# A nanobody against a SWIM-type domain-containing protein

The target, a SWIM-type domain-containing protein or one domain of it: MSANTIRKAKKLVEAGGVVKLEDDLFQVKSSSNPEQSYIVTSDTCECPGFKNFYKFHHGKGLKANCSHLEAIRIFKKENS

The starting nanobody (VHH): QVQLQESGGGLVQAGGSLRLSCAASGSISSFNYVGWYRQAPGKQRELVAHSISNGITYYADSVKGRFTISRDNAKNTVYLQMNSLKPEDTAVYYCNALRPLRGLNVAKYWGQGTQVTVSS

Predicted structure:
């Protein structure tokens, strides 16, 4: 997990870019386009980075990740 | 305004199958999330399955391998195929859908529910 991914995730949470919609269902702002947001769960994100990682690696024992997934982990920890 | 209407519930014996439908009054292709939830008497509503726009699906552990969520965009309908039903699947099943708006805003829609009763 890269330090840049964690840094982006922390900024998203601090900026109010995470909204809980239901249990284990969140909407998270794009870091690069604040007019866009993504549906995020504990295991998946609809962002292009996650989709691309999942497409190429999901049968190879690698877990996909992105800053939006890290953001909801931070959000849950700070709001539990 | 989009409305969601569930159908396909009913009484079925354990081991049987049902297919639930969730018909949308508008285009379902605009939803970035569709999900099925259920609520048994005296329990909190729980997520059963969902499908997000990236093509990835989720199933609760209690239904994995038995239930399948799918969409038919031409019919504006979301399905839940339920096989190998158990008495513990007895619940009212609700369809849920989200349409993205600008920023962090999202339109949320719920159906009225359809009863599924599984007898032993």
């Amino acid at each position: 997990m890269s330090a840049n991914t964690i840094r982006k995730a922390k900024k998203l949470v601090e900026a109010g870019g995470v909204v809980k919609l239901e249990d284990d269902l969140f909407q998270v702002k794009s870091s690069s386009n604040p007019e866009q947001s993504y549906i995020v769960t504990s295991d998946t994100c609809e962002c292009p980075g996650f989709k691309n990682f999942y497409k190429f690696h999901h049968g190879k024992g690698l877990k996909a990740n992105c800053s939006h997934l890290e953001a909801i982990r931070i959000f849950k920890k700070e709001n539990s | 305004q989009v409305q969601l209407q569930e159908s396909g519930g009913g009484l079925v014996q354990a081991g049987g199958s049902l297919r639930l439908s969730c018909a949308a009054s508008g285009s379902i292709s605009s939803f970035n999330y569709v999900g099925w939830y259920r609520q048994a008497p005296g329990k909190q509503r729980e997520l059963v399955a969902h499908s997000i726009s990236n093509g990835i699906t989720y199933y609760a552990d209690s239904v994995k391998g038995r239930f399948t969520i799918s969409r038919d965009n031409a019919k504006n309908t979301v399905y839940l195929q339920m096989n190998s039903l158990k008495p513990e699947d007895t619940a009212v099943y609700y369809c849920n859908a989200l349409r993205p708006l600008r920023g962090l805003n999202v339109a949320k829609y719920w159906g009225q529910g359809t009863q599924v009763t599984v007898s032993s």

The site spans the target's strands, which carry V19, L21, L25, Q27 and I39, a loop running from D43 to C47, and a helix bearing F50, K51 and Y54. Initially, the binder's CDR1 rests on target L25, I39 and E46, CDR2 meets the loop and helix, and CDR3 lies across the strands. Numbering is sequential along each chain and follows no antibody scheme.

All structures here are computed, and the verdicts come from predicted interface scores, with no affinity measured. Each candidate carries substitutions in the binder and is compared with the template, the best design up to that point.

## The strands and the adjoining loop

The first candidate, R102->K in CDR3, leaves predicted affinity essentially unchanged. Lysine rests against target E35 as arginine did, so either long, positive side chain appears to serve. The template stays as it is.

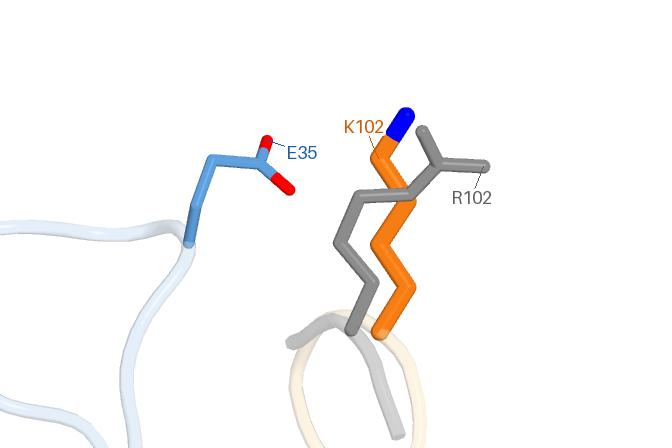
R102->K beside target E35, with the old side chain in gray, the new one in orange and target residues in blue. Throughout, dashed lines are the polar contacts of just the one model drawn; the description keeps to bonds found in a majority of the models.

With I52->L in CDR2 and L98->I in CDR3, predicted affinity increases. Both original side chains only graze the target. Now binder L52 packs against target T44, C45 and E46, and I98 against target L21, L25 and I39. Moving a branch point may improve the fit without changing size, though the two effects cannot be separated. This candidate becomes the template.

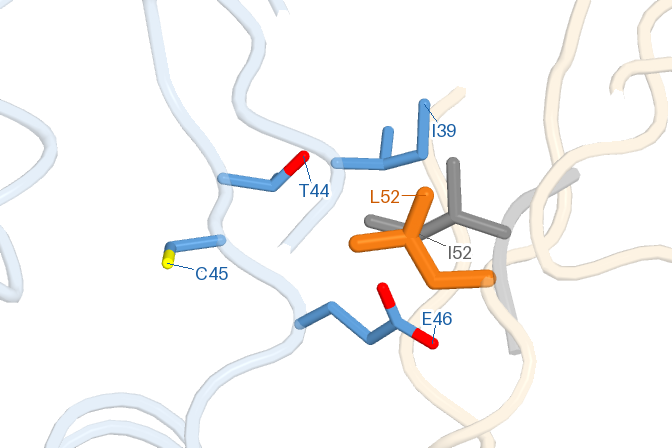
I52->L with target I39, T44, C45 and E46.

Combining N32->W in CDR1 with N96->I in CDR3 produces a tie by the score. Tryptophan gives up the asparagine's hydrogen bond to target E46 and finds no stable contact, while position 96 remains at the fringe. The bond from N32 may be dispensable, or offset by small gains elsewhere. Neither substitution is kept.

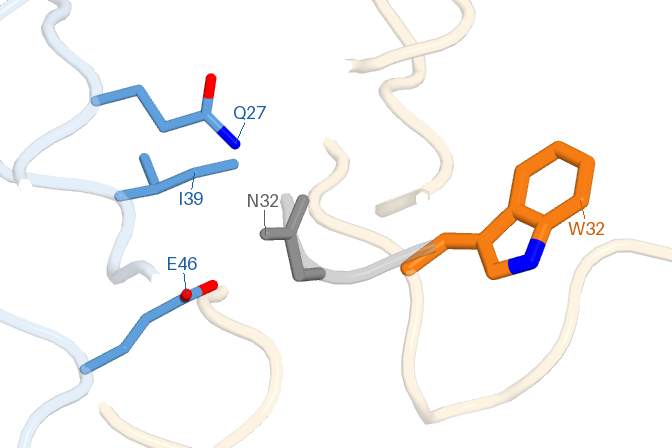
N32->W with target Q27, I39 and E46.

The candidate bearing N32->E and G103->E is expected to be a weaker binder and is set aside. Binder E32 puts a negative charge beside target E46, where asparagine made a hydrogen bond. In CDR3, E103 loses the glycine's backbone bond to target S37, and nearby packing thins. Charge repulsion and a disturbed loop are both plausible causes.

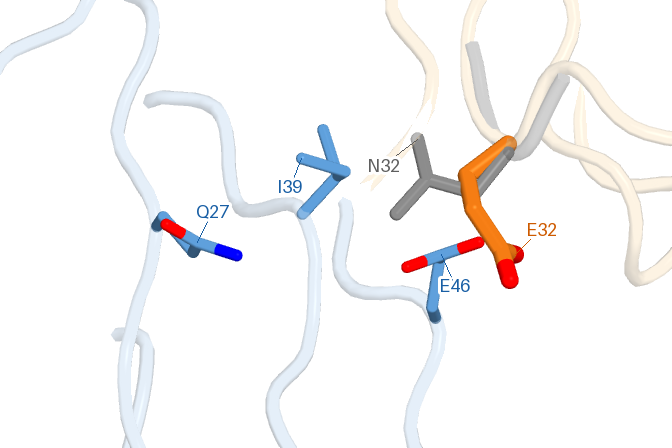
N32->E with target Q27, I39 and E46.

## The helix and the CDR3 contact surface

Shortening a CDR2 side chain with I56->V makes no appreciable difference to the score. Valine no longer reaches target K51 but still covers target T44, F50 and Y54, which suggests that the smaller branched residue supplies the packing that matters. The template retains isoleucine.

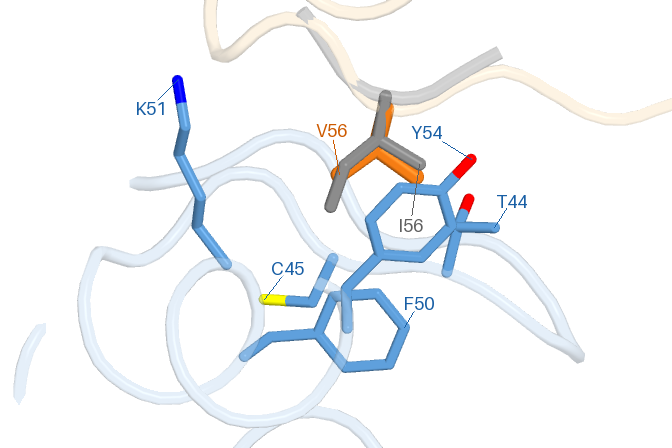
I56->V with target T44, C45, F50, K51 and Y54.

Predicted affinity decreases sharply when N54->E accompanies L104->Y. Binder N54 hydrogen-bonds to the backbone of target C45 and E46; glutamate, unable to donate such bonds, forms a salt bridge with target K51 instead. Tyrosine leaves the leucine's seat on target G17, V19, Q27 and V28, touching K29 and S37. Either loss could be costly, and the pair is discarded.

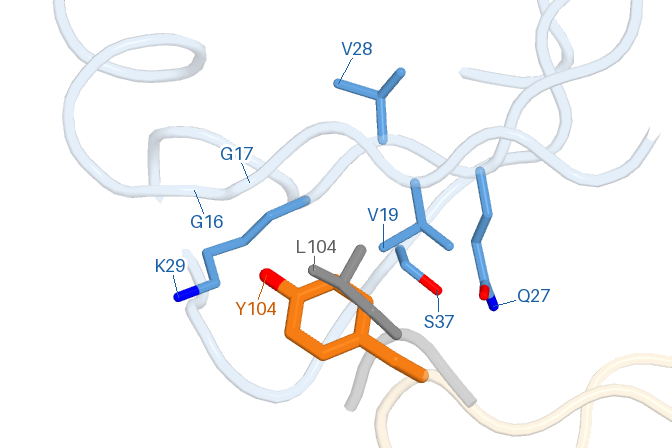
L104->Y with target G16, G17, V19, Q27, V28, K29 and S37.

I56->L together with L104->E is far inferior by the score. Binder L56 holds target F50 and Y54 but loses T44 and K51. E104 gains a salt bridge to target K29 while abandoning the rest of the leucine's patch. An exposed ion pair seems poor compensation for the lost packing, and the template stands.

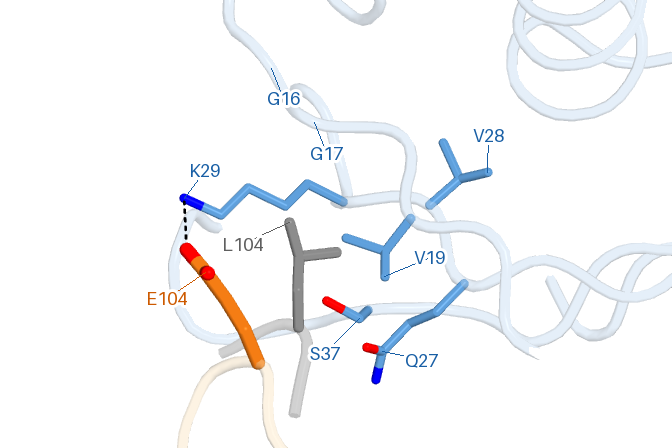
L104->E with target G16, G17, V19, Q27, V28, K29 and S37.

The single CDR3 substitution P100->I yields a large increase in predicted affinity. Proline only brushes target Q27, whereas isoleucine packs against target Y38 and I39. Added nonpolar contact with the strand probably explains the gain, perhaps helped by release of proline's backbone constraint. Although a few neighboring contacts lapse, this candidate is the new template.

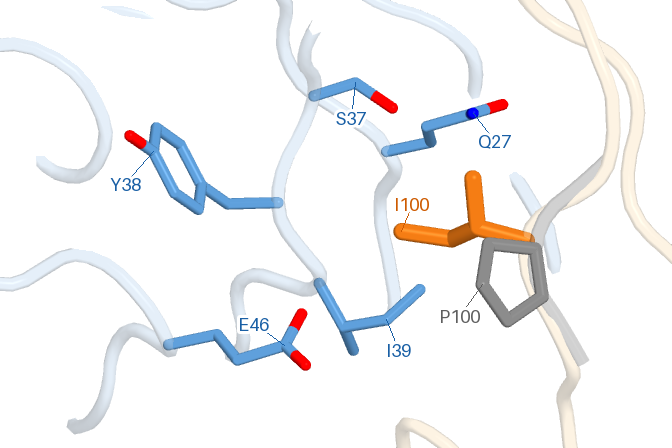
P100->I with target Q27, S37, Y38, I39 and E46.

## Around the center of the site

The CDR1 pair N32->D and Y33->N scores level with the template and is not retained. Binder D32 disengages from target E46, but N33 takes over hydrogen bonding to it, keeping the tyrosine's contact with target I39 while losing L25. This exchange, along with new framework contacts at target E22 to D24, may balance the losses.

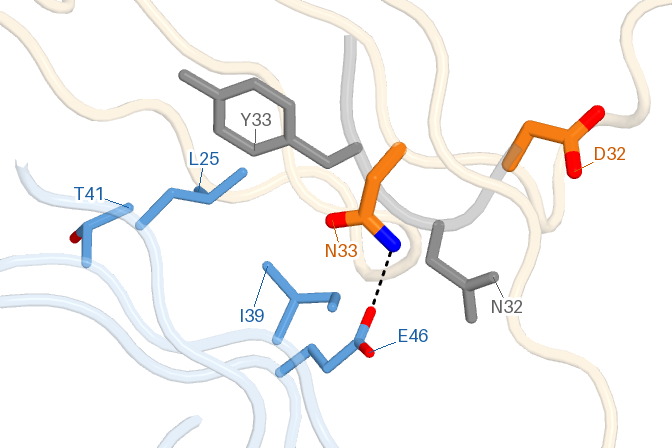
Y33->N and N32->D with target L25, I39, T41 and E46.

Y58->T, in CDR2, leaves predicted affinity about where it was. The tyrosine lies against target D43, while threonine scarcely reaches target T44. The ring evidently contributes little, and the template is unchanged.

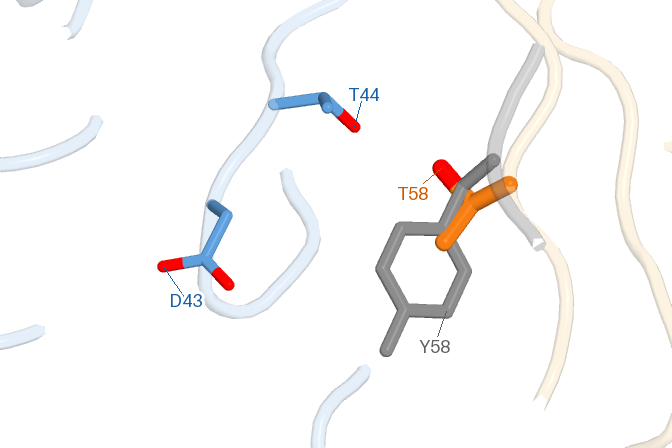
Y58->T with target D43 and T44.

On its own, I56->L is inferior by the score and is dropped. Leucine again touches target F50 and Y54 but not T44 or K51, and binder H50 and L52 also lose packing on the target loop. Since valine was tolerated and retained T44, branching close to the backbone appears to suit this position.

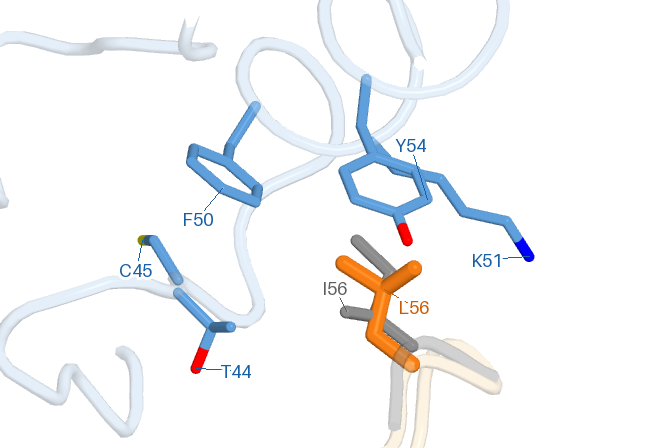
I56->L with target T44, C45, F50, K51 and Y54.

A candidate with Y58->N and I100->L is expected to bind about as well as the template. Asparagine largely withdraws from target D43. Leucine preserves the isoleucine's packing on target Y38 and I39 and extends to Q27 and S37, so position 100 seems to accept either aliphatic shape. The template keeps I100.

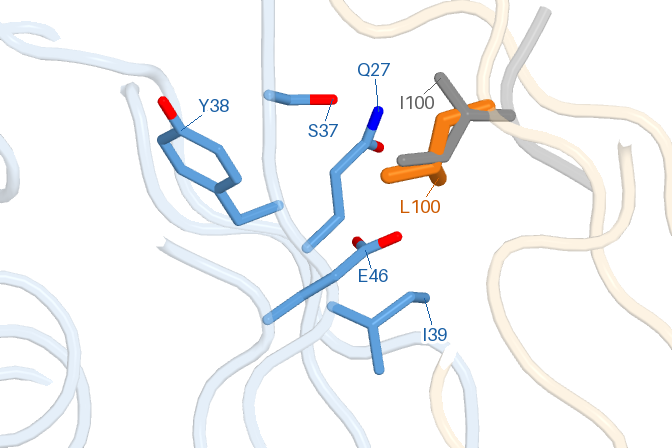
I100->L with target Q27, S37, Y38, I39 and E46.

Pairing L104->I with V106->E decreases predicted affinity. Binder I104 keeps target V19 and K29 but loses Q27, and E106 sets a charge against target L21, formerly met by nonpolar valine. Either may be responsible. New polar contacts from binder R102 and G103 do not compensate, and the pair is rejected.

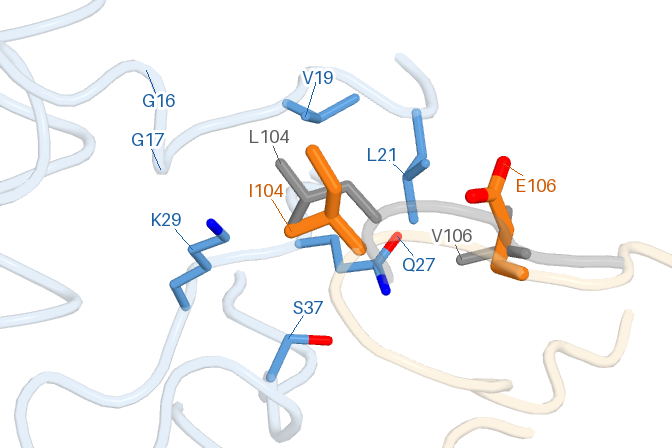
L104->I and V106->E with target G16, G17, V19, L21, Q27, K29 and S37.

Y33->L with G103->S gives what is expected to be a weaker binder, so the template holds. Leucine retains the tyrosine's contact with target I39 but loses L25. Binder S103 gains a backbone hydrogen bond to target Q27, which glycine only skimmed. Because N33 also lost L25 in a candidate that tied, these contacts do not fully explain the decline.

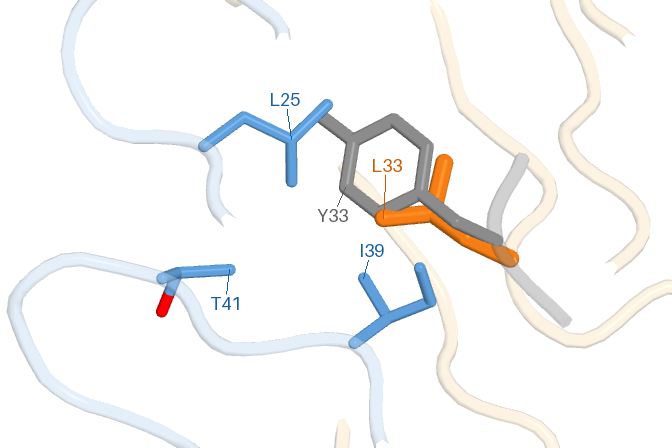
Y33->L with target L25, I39 and T41.

## The loop backbone and the acidic rim

N54->Q, a lengthening by one methylene group, is far inferior by the score and is not adopted. Glutamine still touches target K51 but loses the hydrogen bonds to the backbone of target C45 and E46. The amide chemistry is the same, so reach is the likely issue: asparagine places its amide where the loop can receive it. The earlier glutamate lost these bonds too.

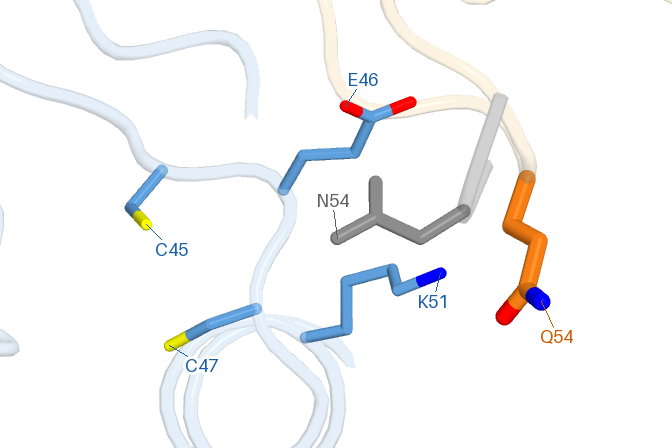
N54->Q with target C45, E46, C47 and K51.

Under Y33->R and L52->S, predicted affinity falls steeply. Arginine keeps the tyrosine's contact with target L25 but leaves I39. Serine retains only target E46 from the leucine's T44-to-E46 footprint, and binder N32 loses its hold on E46. Stripping nonpolar surface from the center is a likely cause, and neither substitution is carried forward.

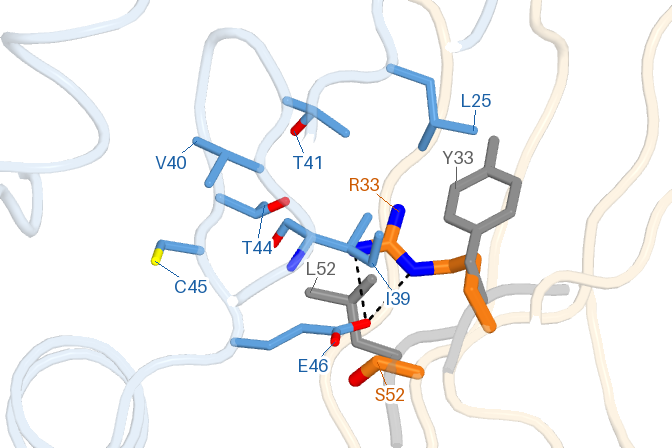
Y33->R and L52->S with target L25, I39, V40, T41, T44, C45 and E46.

The combination of H50->R and L104->I is expected to be a much weaker binder and is also discarded. Arginine forms salt bridges with target D24 and D43 but gives up the histidine's hydrogen bond to target T44, while binder L52 and N54 lose part of their grip on the loop. I104 bonds to target Q27 through its backbone but slips off V19. The new ion pairs may come at the expense of the surrounding fit.

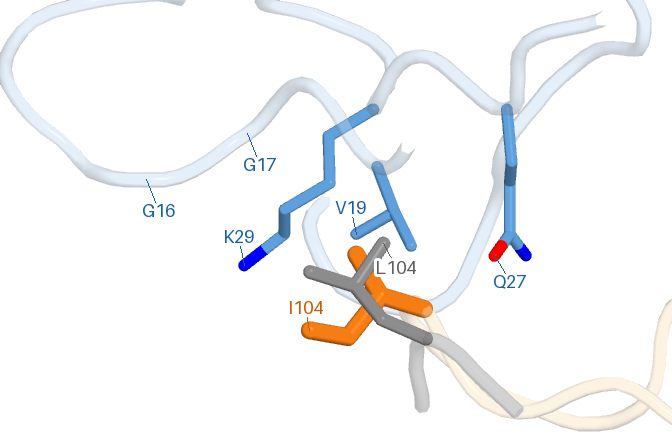
L104->I with target G16, G17, V19, Q27 and K29.

N96->D has no clear effect on the score. The asparagine lies just within reach of target L25; aspartate brings a like charge near target E22, and binder K108 loses its bond to the backbone of target L21. The position seems peripheral enough to tolerate this, and the template keeps N96.

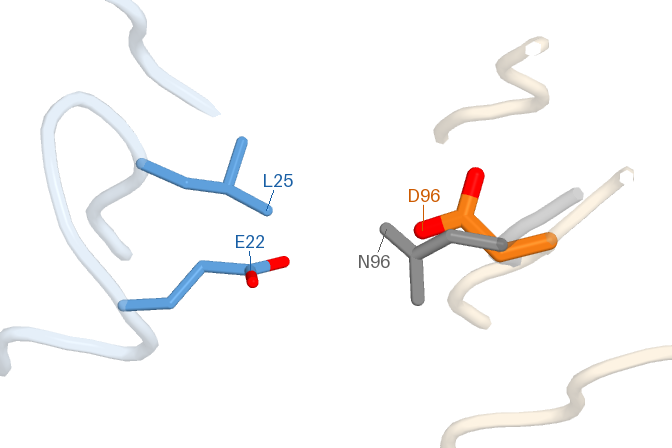
N96->D with target E22 and L25.

Y58->D with K108->R is superior by the score and replaces the template. Arginine trades the lysine's contacts with target L21 for a salt bridge to target E22, which framework Y37 of the binder now hydrogen-bonds as well. Binder D58 packs on target T44, despite lying near the like-charged D43, and N54 adds a bond to the backbone of target C47. Earlier changes at position 58 made little difference, which points toward R108, but neither substitution is tested alone.

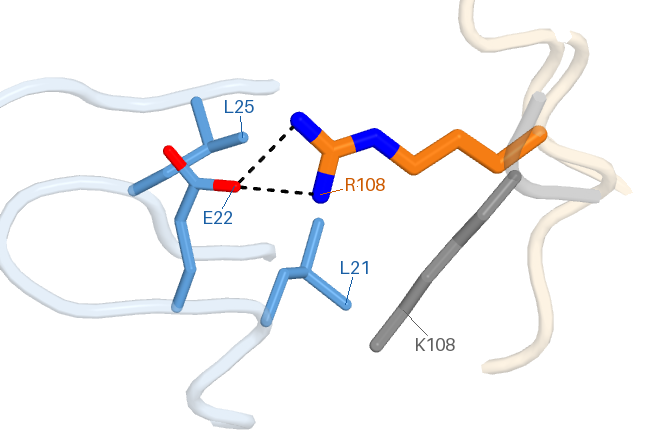
K108->R with target L21, E22 and L25.

## The assembled interface

The best design carries I52->L, Y58->D, L98->I, P100->I and K108->R. It is far superior to the starting nanobody by the score, and its interface is predicted with confidence.

Its sequence: QVQLQESGGGLVQAGGSLRLSCAASGSISSFNYVGWYRQAPGKQRELVAHSLSNGITDYADSVKGRFTISRDNAKNTVYLQMNSLKPEDTAVYYCNAIRILRGLNVARYWGQGTQVTVSS

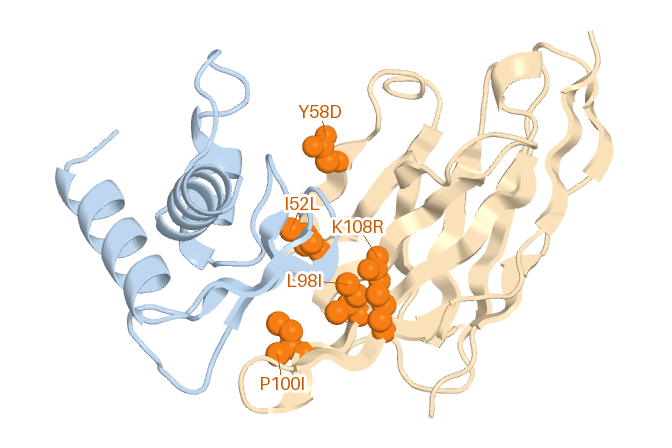
The whole final complex, with the target in pale blue, the binder in pale orange and side chains that differ from the start as orange spheres.

The predictions favor a binder that combines precise hydrogen bonding to the target loop with aliphatic packing on either side. The clearest preferences are asparagine at binder position 54, facing the backbone of target C45 to C47; isoleucine or leucine at 100, on target Y38 and I39; and isoleucine or valine at 56, against target T44, F50 and Y54.

Evidence from paired substitutions also favors L52 on the target loop, L104 across target V19, Q27 and K29, and R108 opposite target E22, along with retaining H50 and G103. Binder Y33 covers target L25 and I39, though one polar replacement is tolerated. Positions 58, 96 and 102 appear more permissive.

The predictions argue against a longer side chain at 54, leucine at 56, and polar replacements for the nonpolar residues at 52 and 104. Candidates that gain a salt bridge while sacrificing central packing or the bonds to the loop backbone fare poorly, so charge appears most useful at the rim, where it can leave those contacts intact.